# Minibinder variants against bovine lymphotoxin-alpha

The target is lymphotoxin-alpha from Bos taurus.

Target sequence: LRGIGLTPSAAQPAHQQLPTPFTRGTLKPAAHLVGDPSTQDSLRWRANTDRAFLRHGFSLSNNSLLVPTSGLYFVYSQVVFSGRGCFPRATPTPLYLAHEVQLFSPQYPFHVPLLSAQKSVCPGPQGPWVRSVYQGAVFLLTRGDQLSTHTDGISHLLLSPSSVFFGAFAL

Starting binder: GEIRLRTVTIDIVYLENGVEVVDRFRVAFPIDVDEPVVLAAVFFGDVTDADGEEHTITIDLILLSSTDPDDDRLEIEVDQDVPTVRFFDDFQ

Predicted structure:
Amino acid sequence: LRGIGLTPSAAQPAHQQLPTPFTRGTLKPAAHLVGDPSTQDSLRWRANTDRAFLRHGFSLSNNSLLVPTSGLYFVYSQVVFSGRGCFPRATPTPLYLAHEVQLFSPQYPFHVPLLSAQKSVCPGPQGPWVRSVYQGAVFLLTRGDQLSTHTDGISHLLLSPSSVFFGAFAL
Amino acid sequence: GEIRLRTVTIDIVYLENGVEVVDRFRVAFPIDVDEPVVLAAVFFGDVTDADGEEHTITIDLILLSSTDPDDDRLEIEVDQDVPTVRFFDDFQ
């Protein structure tokens, strides 16, 4: 059997100019990572599950996504925090939880907090609680940029596979 | 072109058990000053009001950047009936 296994010779043999095969210039980089439930003292991102992927040049290294081509990207992350309750205290002090998406770019000498959310809980007594935050935005990124996250309140993360994720895709 | 940052901060201020609490959301856009662009951000999540009822807050933001910063347009919509919303907009 020579050639391509889908050579259709019956209906349109004279017009069978093979289209230009899928070119790399039309592939849009995309990544979707999920939190690793096996780490309890840090938020580690995984791409090696059936709920996650790296496509068309994105790579994951040092817990960061490496941007493969310059352009506009939608970048997003969600976390869910939970706790057993909030109990009476002498002074009502909120618990502050935070999650941010950070950019490290050769153009800047430091991490840039692209997206940042801070949530307050437990200023006073309450039962079990759950708080979620989703952040997403369009950013102009450069090849070689690195996207990462930082989270305050790691011990409160609810690491269900559908609740904690981090990703980006080219527009 | 030159890349500069436009930072928008949104504070949602409410009372929880008689205490003022603030949830803060921030986006920083890298802007090419020579290339006008339309950028967008969205935040959403849960808050619990003083009666113990959960609500979803949605914040939508659209930035239309321009080569003249005086012509930039920033539109922010908060889809929730909350007591106080504060905005801060800084361009470096």

All structures and binding effects here are computed predictions, not measurements.

## The paired strands

The first mutant puts glutamate in place of Asp23, leucine in place of Asp32 and tyrosine in place of Phe44 on the binder. Asp23 forms a salt bridge with target Lys119 and hydrogen-bonds to the target's Ser120 backbone, Asp32 has no steady partner, and Phe44 lies against target Tyr134. Predicted affinity rises, and this mutant becomes the incumbent. Glu23 keeps the salt bridge but loses the Ser120 bond, Tyr44 preserves the old contacts, and Leu32 grazes target Leu140. Removing a charge near that leucine may help, though no replacement is isolated.

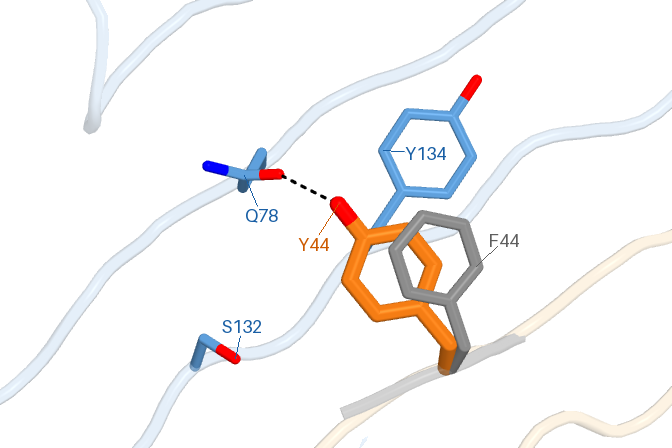
Tyrosine (orange) in place of Phe44 (gray), with target Gln78, Ser132 and Tyr134 (blue). Only one of the repeated predictions is pictured each time, with dashes for its possible hydrogen bonds; a bond that most other predictions lack is treated as absent in the text.

Next come tryptophan in place of Arg24, whose backbone pairs with target Gln118, and asparagine in place of Gly45, which brushes target Ser132. Predicted affinity falls sharply. Trp24 spreads over target Ser116 through Gln118 and Asn45 bonds to target Lys119, but contacts with target Val112, Arg131 and Val138 are lost elsewhere. The added bulk may shift how the strands sit.

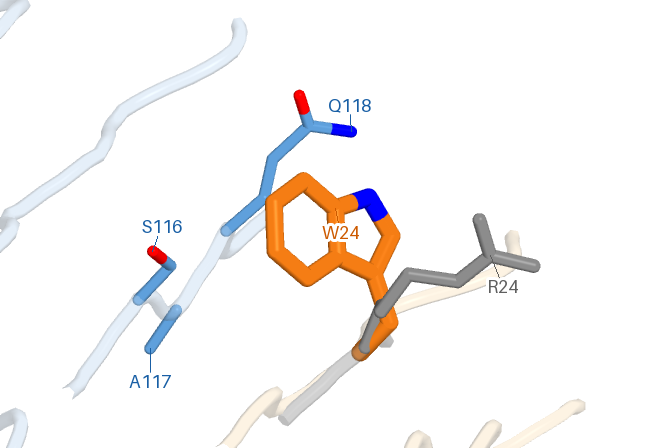
Tryptophan in place of Arg24, with target Ser116, Ala117 and Gln118.

Another mutant carries glutamate in place of Leu32, threonine in place of Leu64 and glutamate in place of Asp81. Only Leu32 reaches the target, lightly, at Leu140. Predicted affinity holds about level. Glu32 grazes the same leucine and the others still lack steady partners, which argues against charge removal at position 32 as the sole cause of the earlier gain.

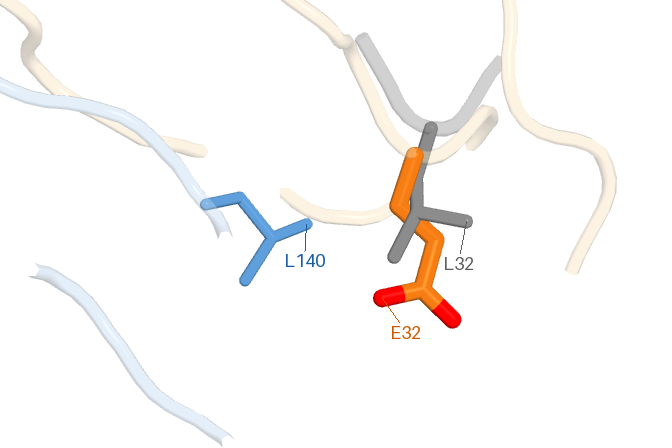
Glutamate in place of Leu32, beside target Leu140.

Threonine in place of Arg24 and isoleucine in place of Ala40 alter residues whose backbones pair with target Gln118 and Val138, respectively. The result is a fall in predicted affinity. Both pairings survive and Ile40 leans on Val138, but target Lys119 loses its bonds to binder Glu23 and Asp46, turning to binder Tyr14 and Glu16. That rearrangement may be the cost.

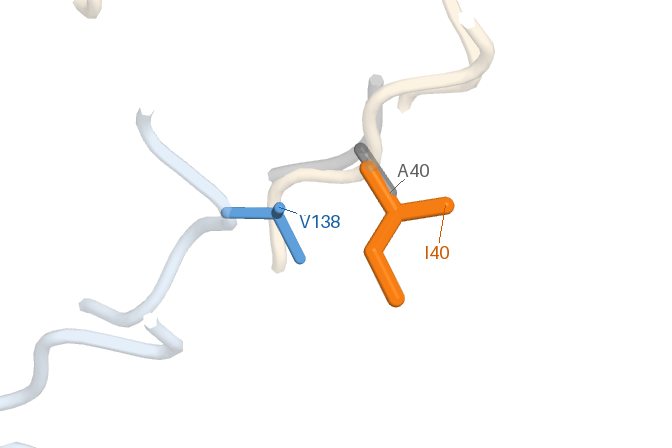
Isoleucine in place of Ala40, beside target Val138.

The next mutant has valine in place of Phe29, proline in place of Ala40 and phenylalanine in place of Asp89. Phe29 rests on target Phe139, Ala40 pairs with target Val138, and Asp89 has no steady contact. Predicted affinity is essentially unchanged. Val29 hardly reaches Phe139, while Pro40 keeps the pairing and adds side-chain contact with Val138, so loss and gain may cancel.

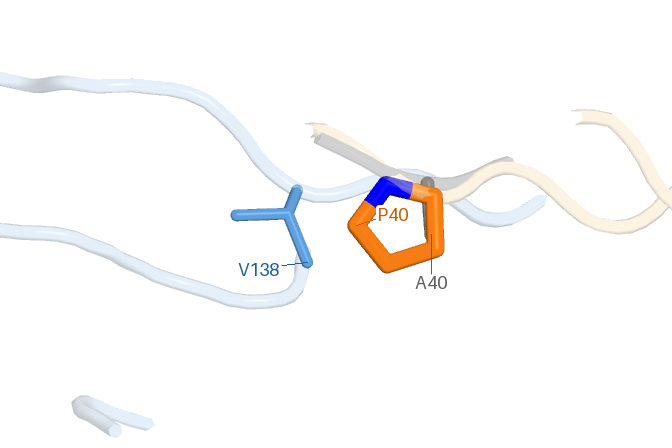
Proline in place of Ala40, beside target Val138.

## The hydrophobic patch and its flanks

Leucine in place of Phe25, tryptophan in place of Phe43 and valine in place of Tyr44 vary the binder's aromatics. Phe25 touches target Ala117, Phe43 covers target Leu115 and Gln135, and Tyr44 meets target Tyr134. Little changes in predicted affinity. Those contacts all persist, and Trp43 adds a hydrogen bond to Gln135, suggesting some latitude in side-chain size here.

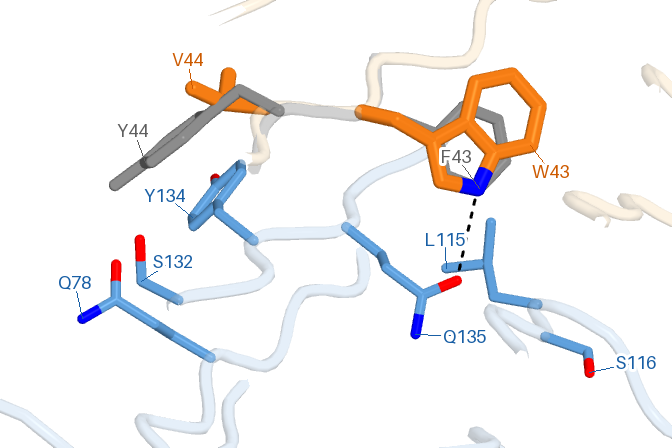
Tryptophan in place of Phe43 and valine in place of Tyr44, with target Leu115, Tyr134 and Gln135.

Aspartate in place of Glu23 comes with leucine in place of Pro30 and glycine in place of Ala40. The old residues engage target Lys119, Leu114 and the Val138 backbone, respectively. Predicted affinity rises, and all three replacements pass into the incumbent. Asp23 regains its bond to target Ser120, Gly40 keeps the backbone pairing, and Leu30 spans target Leu114 and Phe139 as binder Phe29 leaves the latter. Better coverage of this hydrophobic patch is a plausible reason, as is the restored bond.

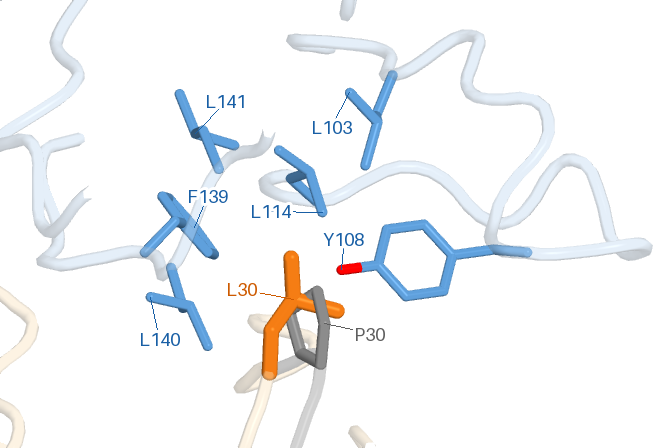
Leucine in place of Pro30, with target Leu114, Phe139 and Leu140.

On this incumbent, a mutant sets histidine in place of Asn17, leucine in place of Val21 and leucine in place of Gly40. Asn17 bonds to the backbone of target Gly124, Val21 skims target Ser120, and Gly40 pairs with target Val138. Here predicted affinity falls. Leu21 reaches target Pro94 and Ser120, but His17 loses the bond and Leu40 adds no contact. Binder Ile3 also leaves target Tyr108 and Leu140, perhaps reflecting a poorer overall fit.

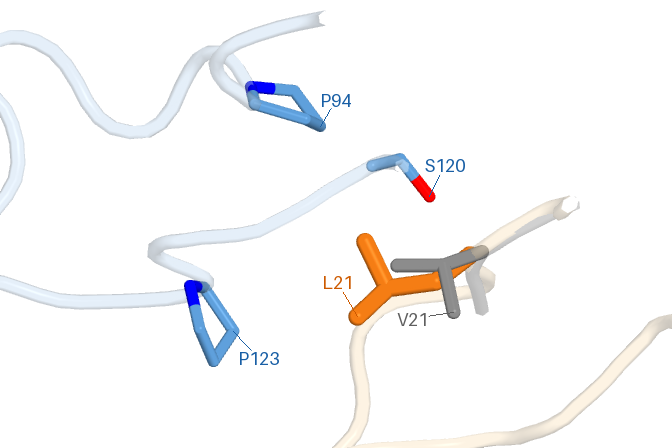
Leucine in place of Val21, with target Pro94, Ser120 and Pro123.

Valine in place of Glu16 is combined with tyrosine in place of Val27. Glu16 forms a salt bridge with target Arg131, and Val27 nestles against target Leu115 and Phe139. A large fall in predicted affinity follows. Val16 trades the salt bridge for contact with target Pro123, and Tyr27 loses Phe139. The ring may be too large for this site, though the missing charge could also matter.

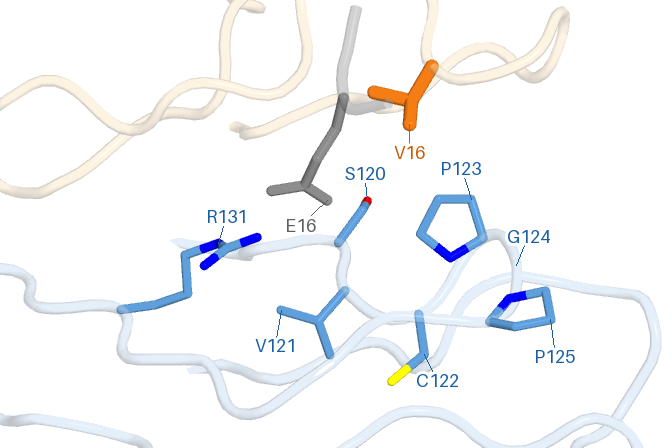
Valine in place of Glu16, with target Pro123 and Arg131.

The following mutant has isoleucine in place of Val27, at the same Leu115 and Phe139 site on the target, and methionine in place of Ala28, whose backbone pairs with target Leu114. Predicted affinity falls. Ile27 keeps both partners and Met28 adds target Val112 and Pro113, so the local contacts do not explain it. More distant losses at binder Ile3 and Asp23 may contribute.

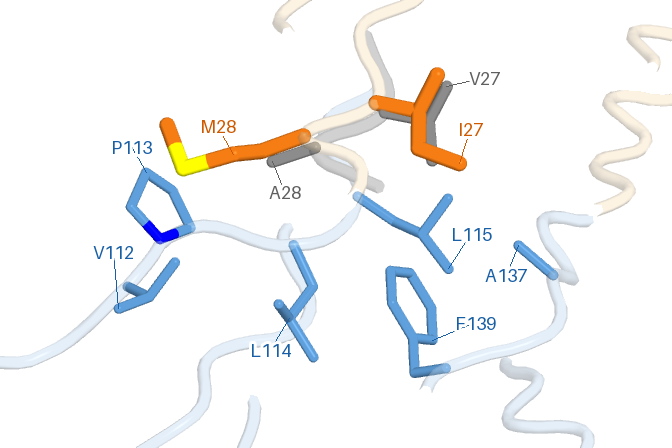
Isoleucine in place of Val27 and methionine in place of Ala28, with target Val112 through Leu115 and Phe139.

Glutamine in place of Glu16, tryptophan in place of Val27 and asparagine in place of Phe43 arrive together. Glu16 pairs with target Arg131, while Val27 and Phe43 share target Leu115 and touch target Phe139 and Gln135, respectively. Predicted affinity falls steeply. Gln16 hydrogen-bonds to target Ser120 and Arg131, but Trp27 misses Phe139, Asn43 leaves Leu115, and binder Leu30 loses its partners. Disruption of the hydrophobic patch is the likely cause.

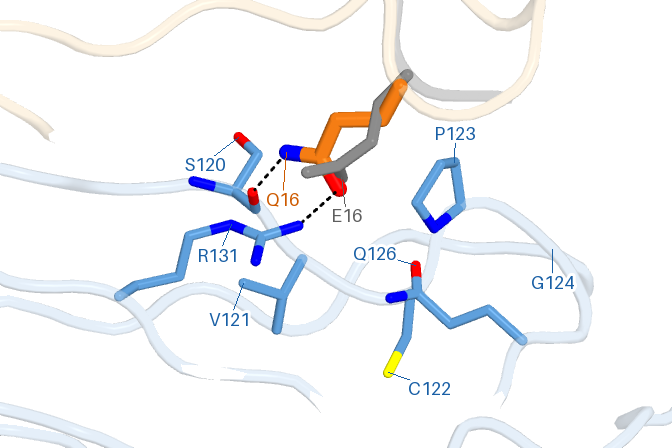
Glutamine in place of Glu16, with target Ser120, Pro123 and Arg131.

Next are valine in place of Leu30, lysine in place of Leu32 and glutamine in place of Gly45. Leu30 covers target Leu114 and Phe139, Leu32 now rests on target Leu140, and Gly45 brushes target Lys119 and Ser132. Predicted affinity stays about the same. Val30 and Lys32 both meet Leu140, while Gln45 lies along target Lys119 and Val133, possibly offsetting the lost coverage.

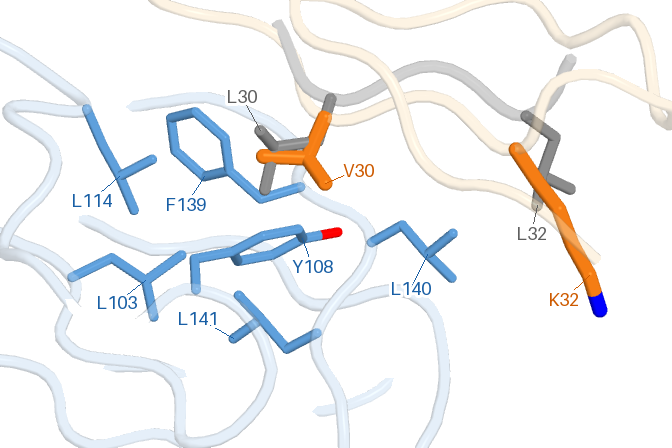
Valine in place of Leu30 and lysine in place of Leu32, with target Leu114, Phe139 and Leu140.

## The target's Gly124 loop and Tyr134 strand

This mutant introduces tyrosine in place of Asn17, tryptophan in place of Asp23 and threonine in place of Phe43. Asn17 bonds to target Gly124, Asp23 holds target Lys119 and Ser120, and Phe43 covers target Leu115 and Gln135. No clear shift in predicted affinity results. Tyr17 stretches along target Pro123 through Gln126, Trp23 lies against target Lys119 and Val133, and Thr43 bonds to the target's Tyr134 backbone. These gains may compensate for the lost salt bridge and Leu115 contact.

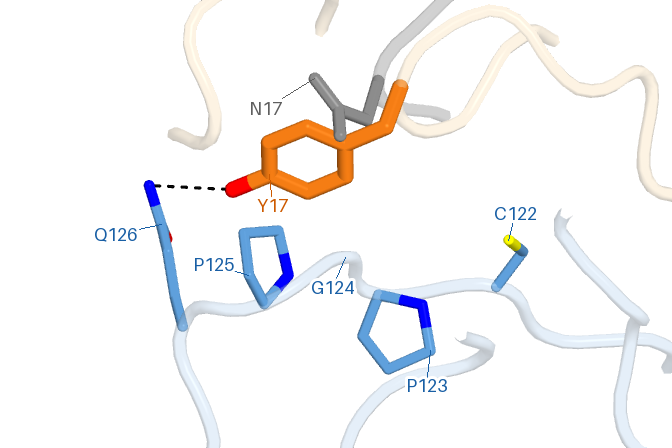
Tyrosine in place of Asn17, with target Cys122 through Gln126.

Glutamine in place of Asn17 and glutamine in place of Gly45 revisit the bond to target Gly124 and the faint contact with target Lys119 and Ser132. Predicted affinity hardly moves. Gln17 touches Gly124 without bonding, while Gln45 bonds to Lys119 and meets target Val133, apparently an even exchange.

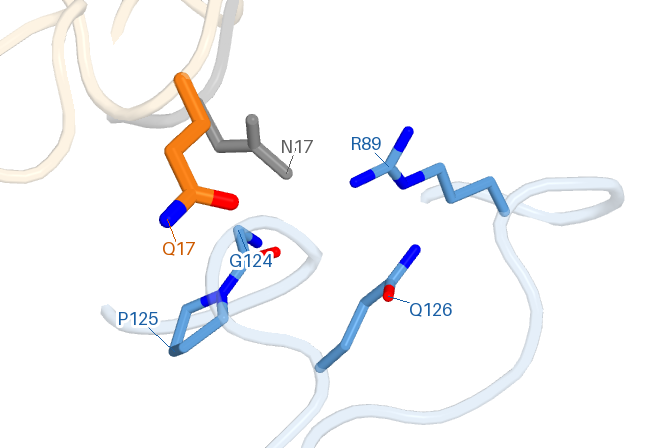
Glutamine in place of Asn17, with target Arg89 and Gly124 through Gln126.

Valine in place of Ile12 and glutamate in place of Leu15, neither at a steady contact, accompany glutamine in place of Tyr44, which bonds to target Gln78 and rests on target Tyr134. Predicted affinity remains level. Gln44 keeps only the backbone pairing with Tyr134, suggesting that the binder's ring is dispensable.

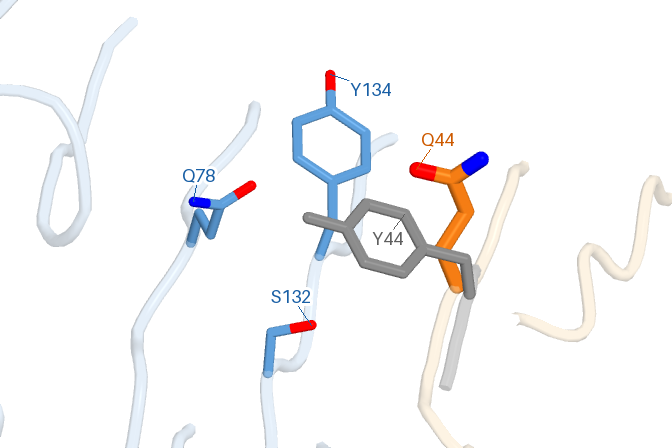
Glutamine in place of Tyr44, with target Gln78, Ser132 and Tyr134.

Another mutant combines lysine in place of Asn17, leucine in place of Val42 and phenylalanine in place of Tyr44. Asn17 meets target Gly124, Val42 target Tyr134 and Gly136, and Tyr44 target Gln78 and Tyr134. Predicted affinity roughly matches the incumbent's. Lys17 moves to target Gln126, while Leu42 and Phe44 still touch Tyr134 and keep their backbone bonds, which may be what matters here.

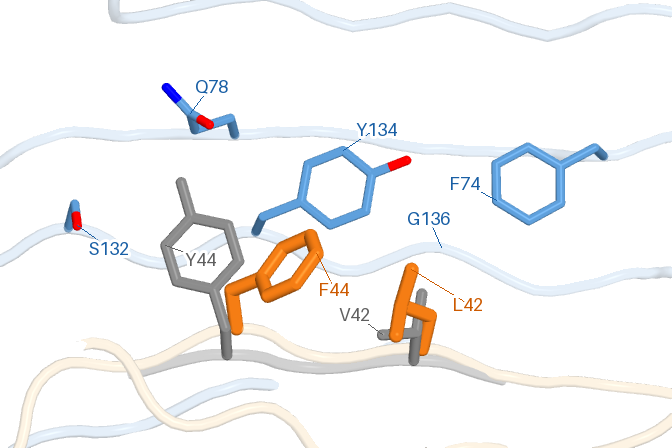
Phenylalanine in place of Tyr44 and leucine in place of Val42, with target Gln78, Tyr134 and Gly136.

## The strand edges and target Arg131

Leucine in place of Val22, methionine in place of Arg26 and isoleucine in place of Gly40 follow. Val22 skims target Ser120, Arg26 bonds to the backbones of target Pro113 and Ser116, and Gly40 pairs with target Val138. Predicted affinity falls. Leu22 gains backbone pairing with Ser120, Met26 lies over Pro113 and Ser116, and Ile40 touches Val138. These probably fail to repay the lost Pro113 bond and the broken links from binder Glu16 and Asp23 to target Arg131 and Ser120.

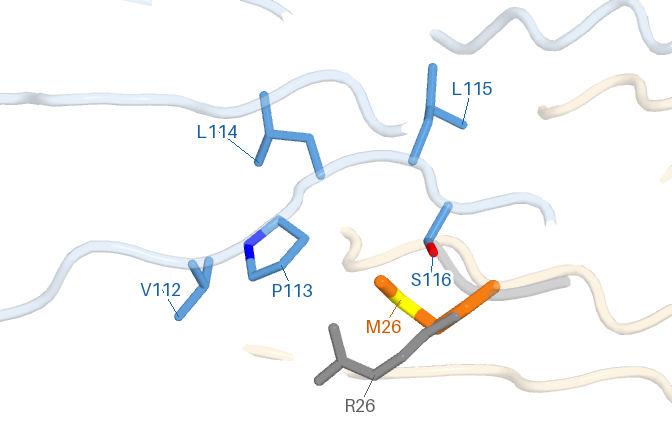
Methionine in place of Arg26, with target Val112 through Ser116.

Aspartate in place of Val27 comes with leucine in place of Asp46. Val27 sits against target Leu115 and Phe139, and Asp46 hydrogen-bonds with target Lys119 and Ser132. Predicted affinity falls a long way. Leu46 pairs with the Ser132 backbone, while Asp27 loses Phe139 and brings a charge against Leu115. Stripping water from a carboxylate in a hydrophobic site is a likely penalty.

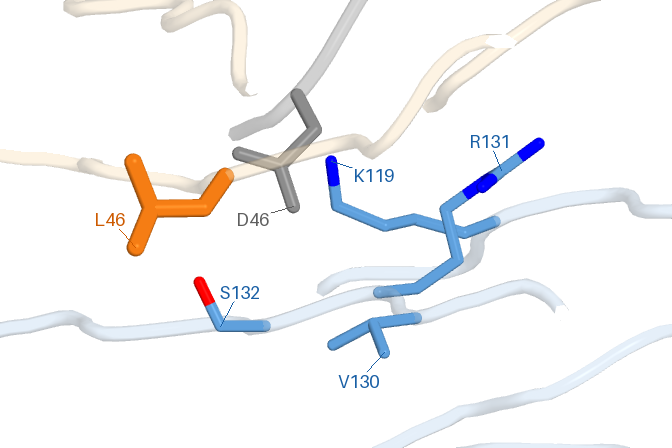
Leucine in place of Asp46, with target Lys119 and Val130 through Ser132.

Glutamine in place of Glu16, the salt-bridge partner of target Arg131, joins leucine in place of Asp46, which bonds with target Lys119 and Ser132. Predicted affinity rises slightly, making this the incumbent. Gln16 hydrogen-bonds to target Arg131 and the Ser120 backbone and touches target Pro123. Leu46 pairs with Ser132 and rests on target Val130, whose backbone now pairs with binder Thr48. The longer strand pairing may explain the small gain. Both replacements also appear in mutants that fell sharply, which points to position 27 as the likelier cause there.

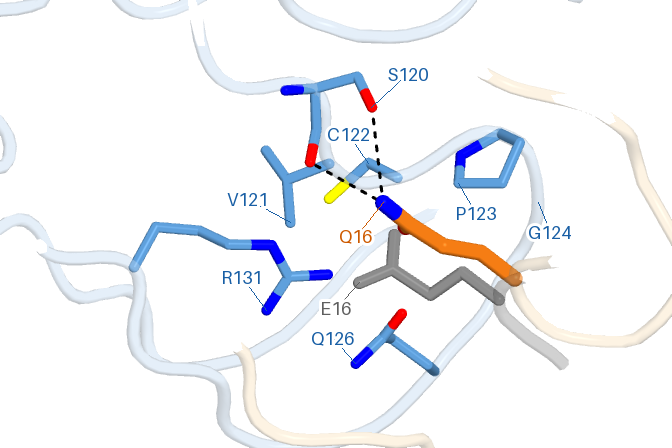
Glutamine in place of Glu16, with target Ser120, Pro123 and Arg131.

## The whole interface

This incumbent is the best design overall, with predicted affinity far above that of the start. It differs from the starting binder at Gln16, Leu30, Leu32, Gly40, Tyr44 and Leu46.

Final binder: GEIRLRTVTIDIVYLQNGVEVVDRFRVAFLILVDEPVVLGAVFYGLVTDADGEEHTITIDLILLSSTDPDDDRLEIEVDQDVPTVRFFDDFQ

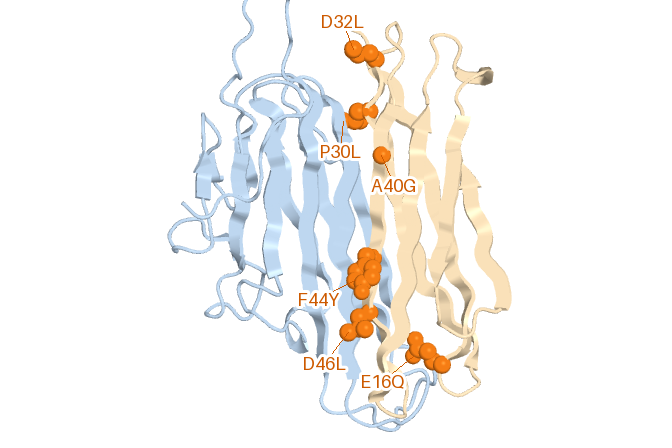
The final complex, with the target pale blue, the binder pale orange and side chains that differ from the start as orange spheres.

The predictions favor a binder that pairs backbones with two target strands: binder positions 24 to 28 with target Gln118 to Leu114, and binder positions 40 to 48 with target Val138 to Val130. The clearest side-chain preference is valine at binder position 27, against target Leu115 and Phe139. The best design surrounds it with hydrophobic residues at 25, 30 and 43, uses Asp23 and Gln16 for polar bonds to target Lys119, Ser120 and Arg131, and lays Leu46 on target Val130. Binder positions 17, 32 and 44 accept varied chemistry, and even 23 and 43 can change when other contacts are gained.

The predictions weigh most against aromatic or acidic residues at binder position 27. Mutants that replace Arg24, or put leucine or isoleucine at 40, also lose predicted affinity, whereas glycine, alanine and proline at 40 are tolerated. Each preference is inferred from replacements made in combination. Taken together, they favor compact side chains at 27 and 40, and caution against adding bulk that costs existing contacts elsewhere.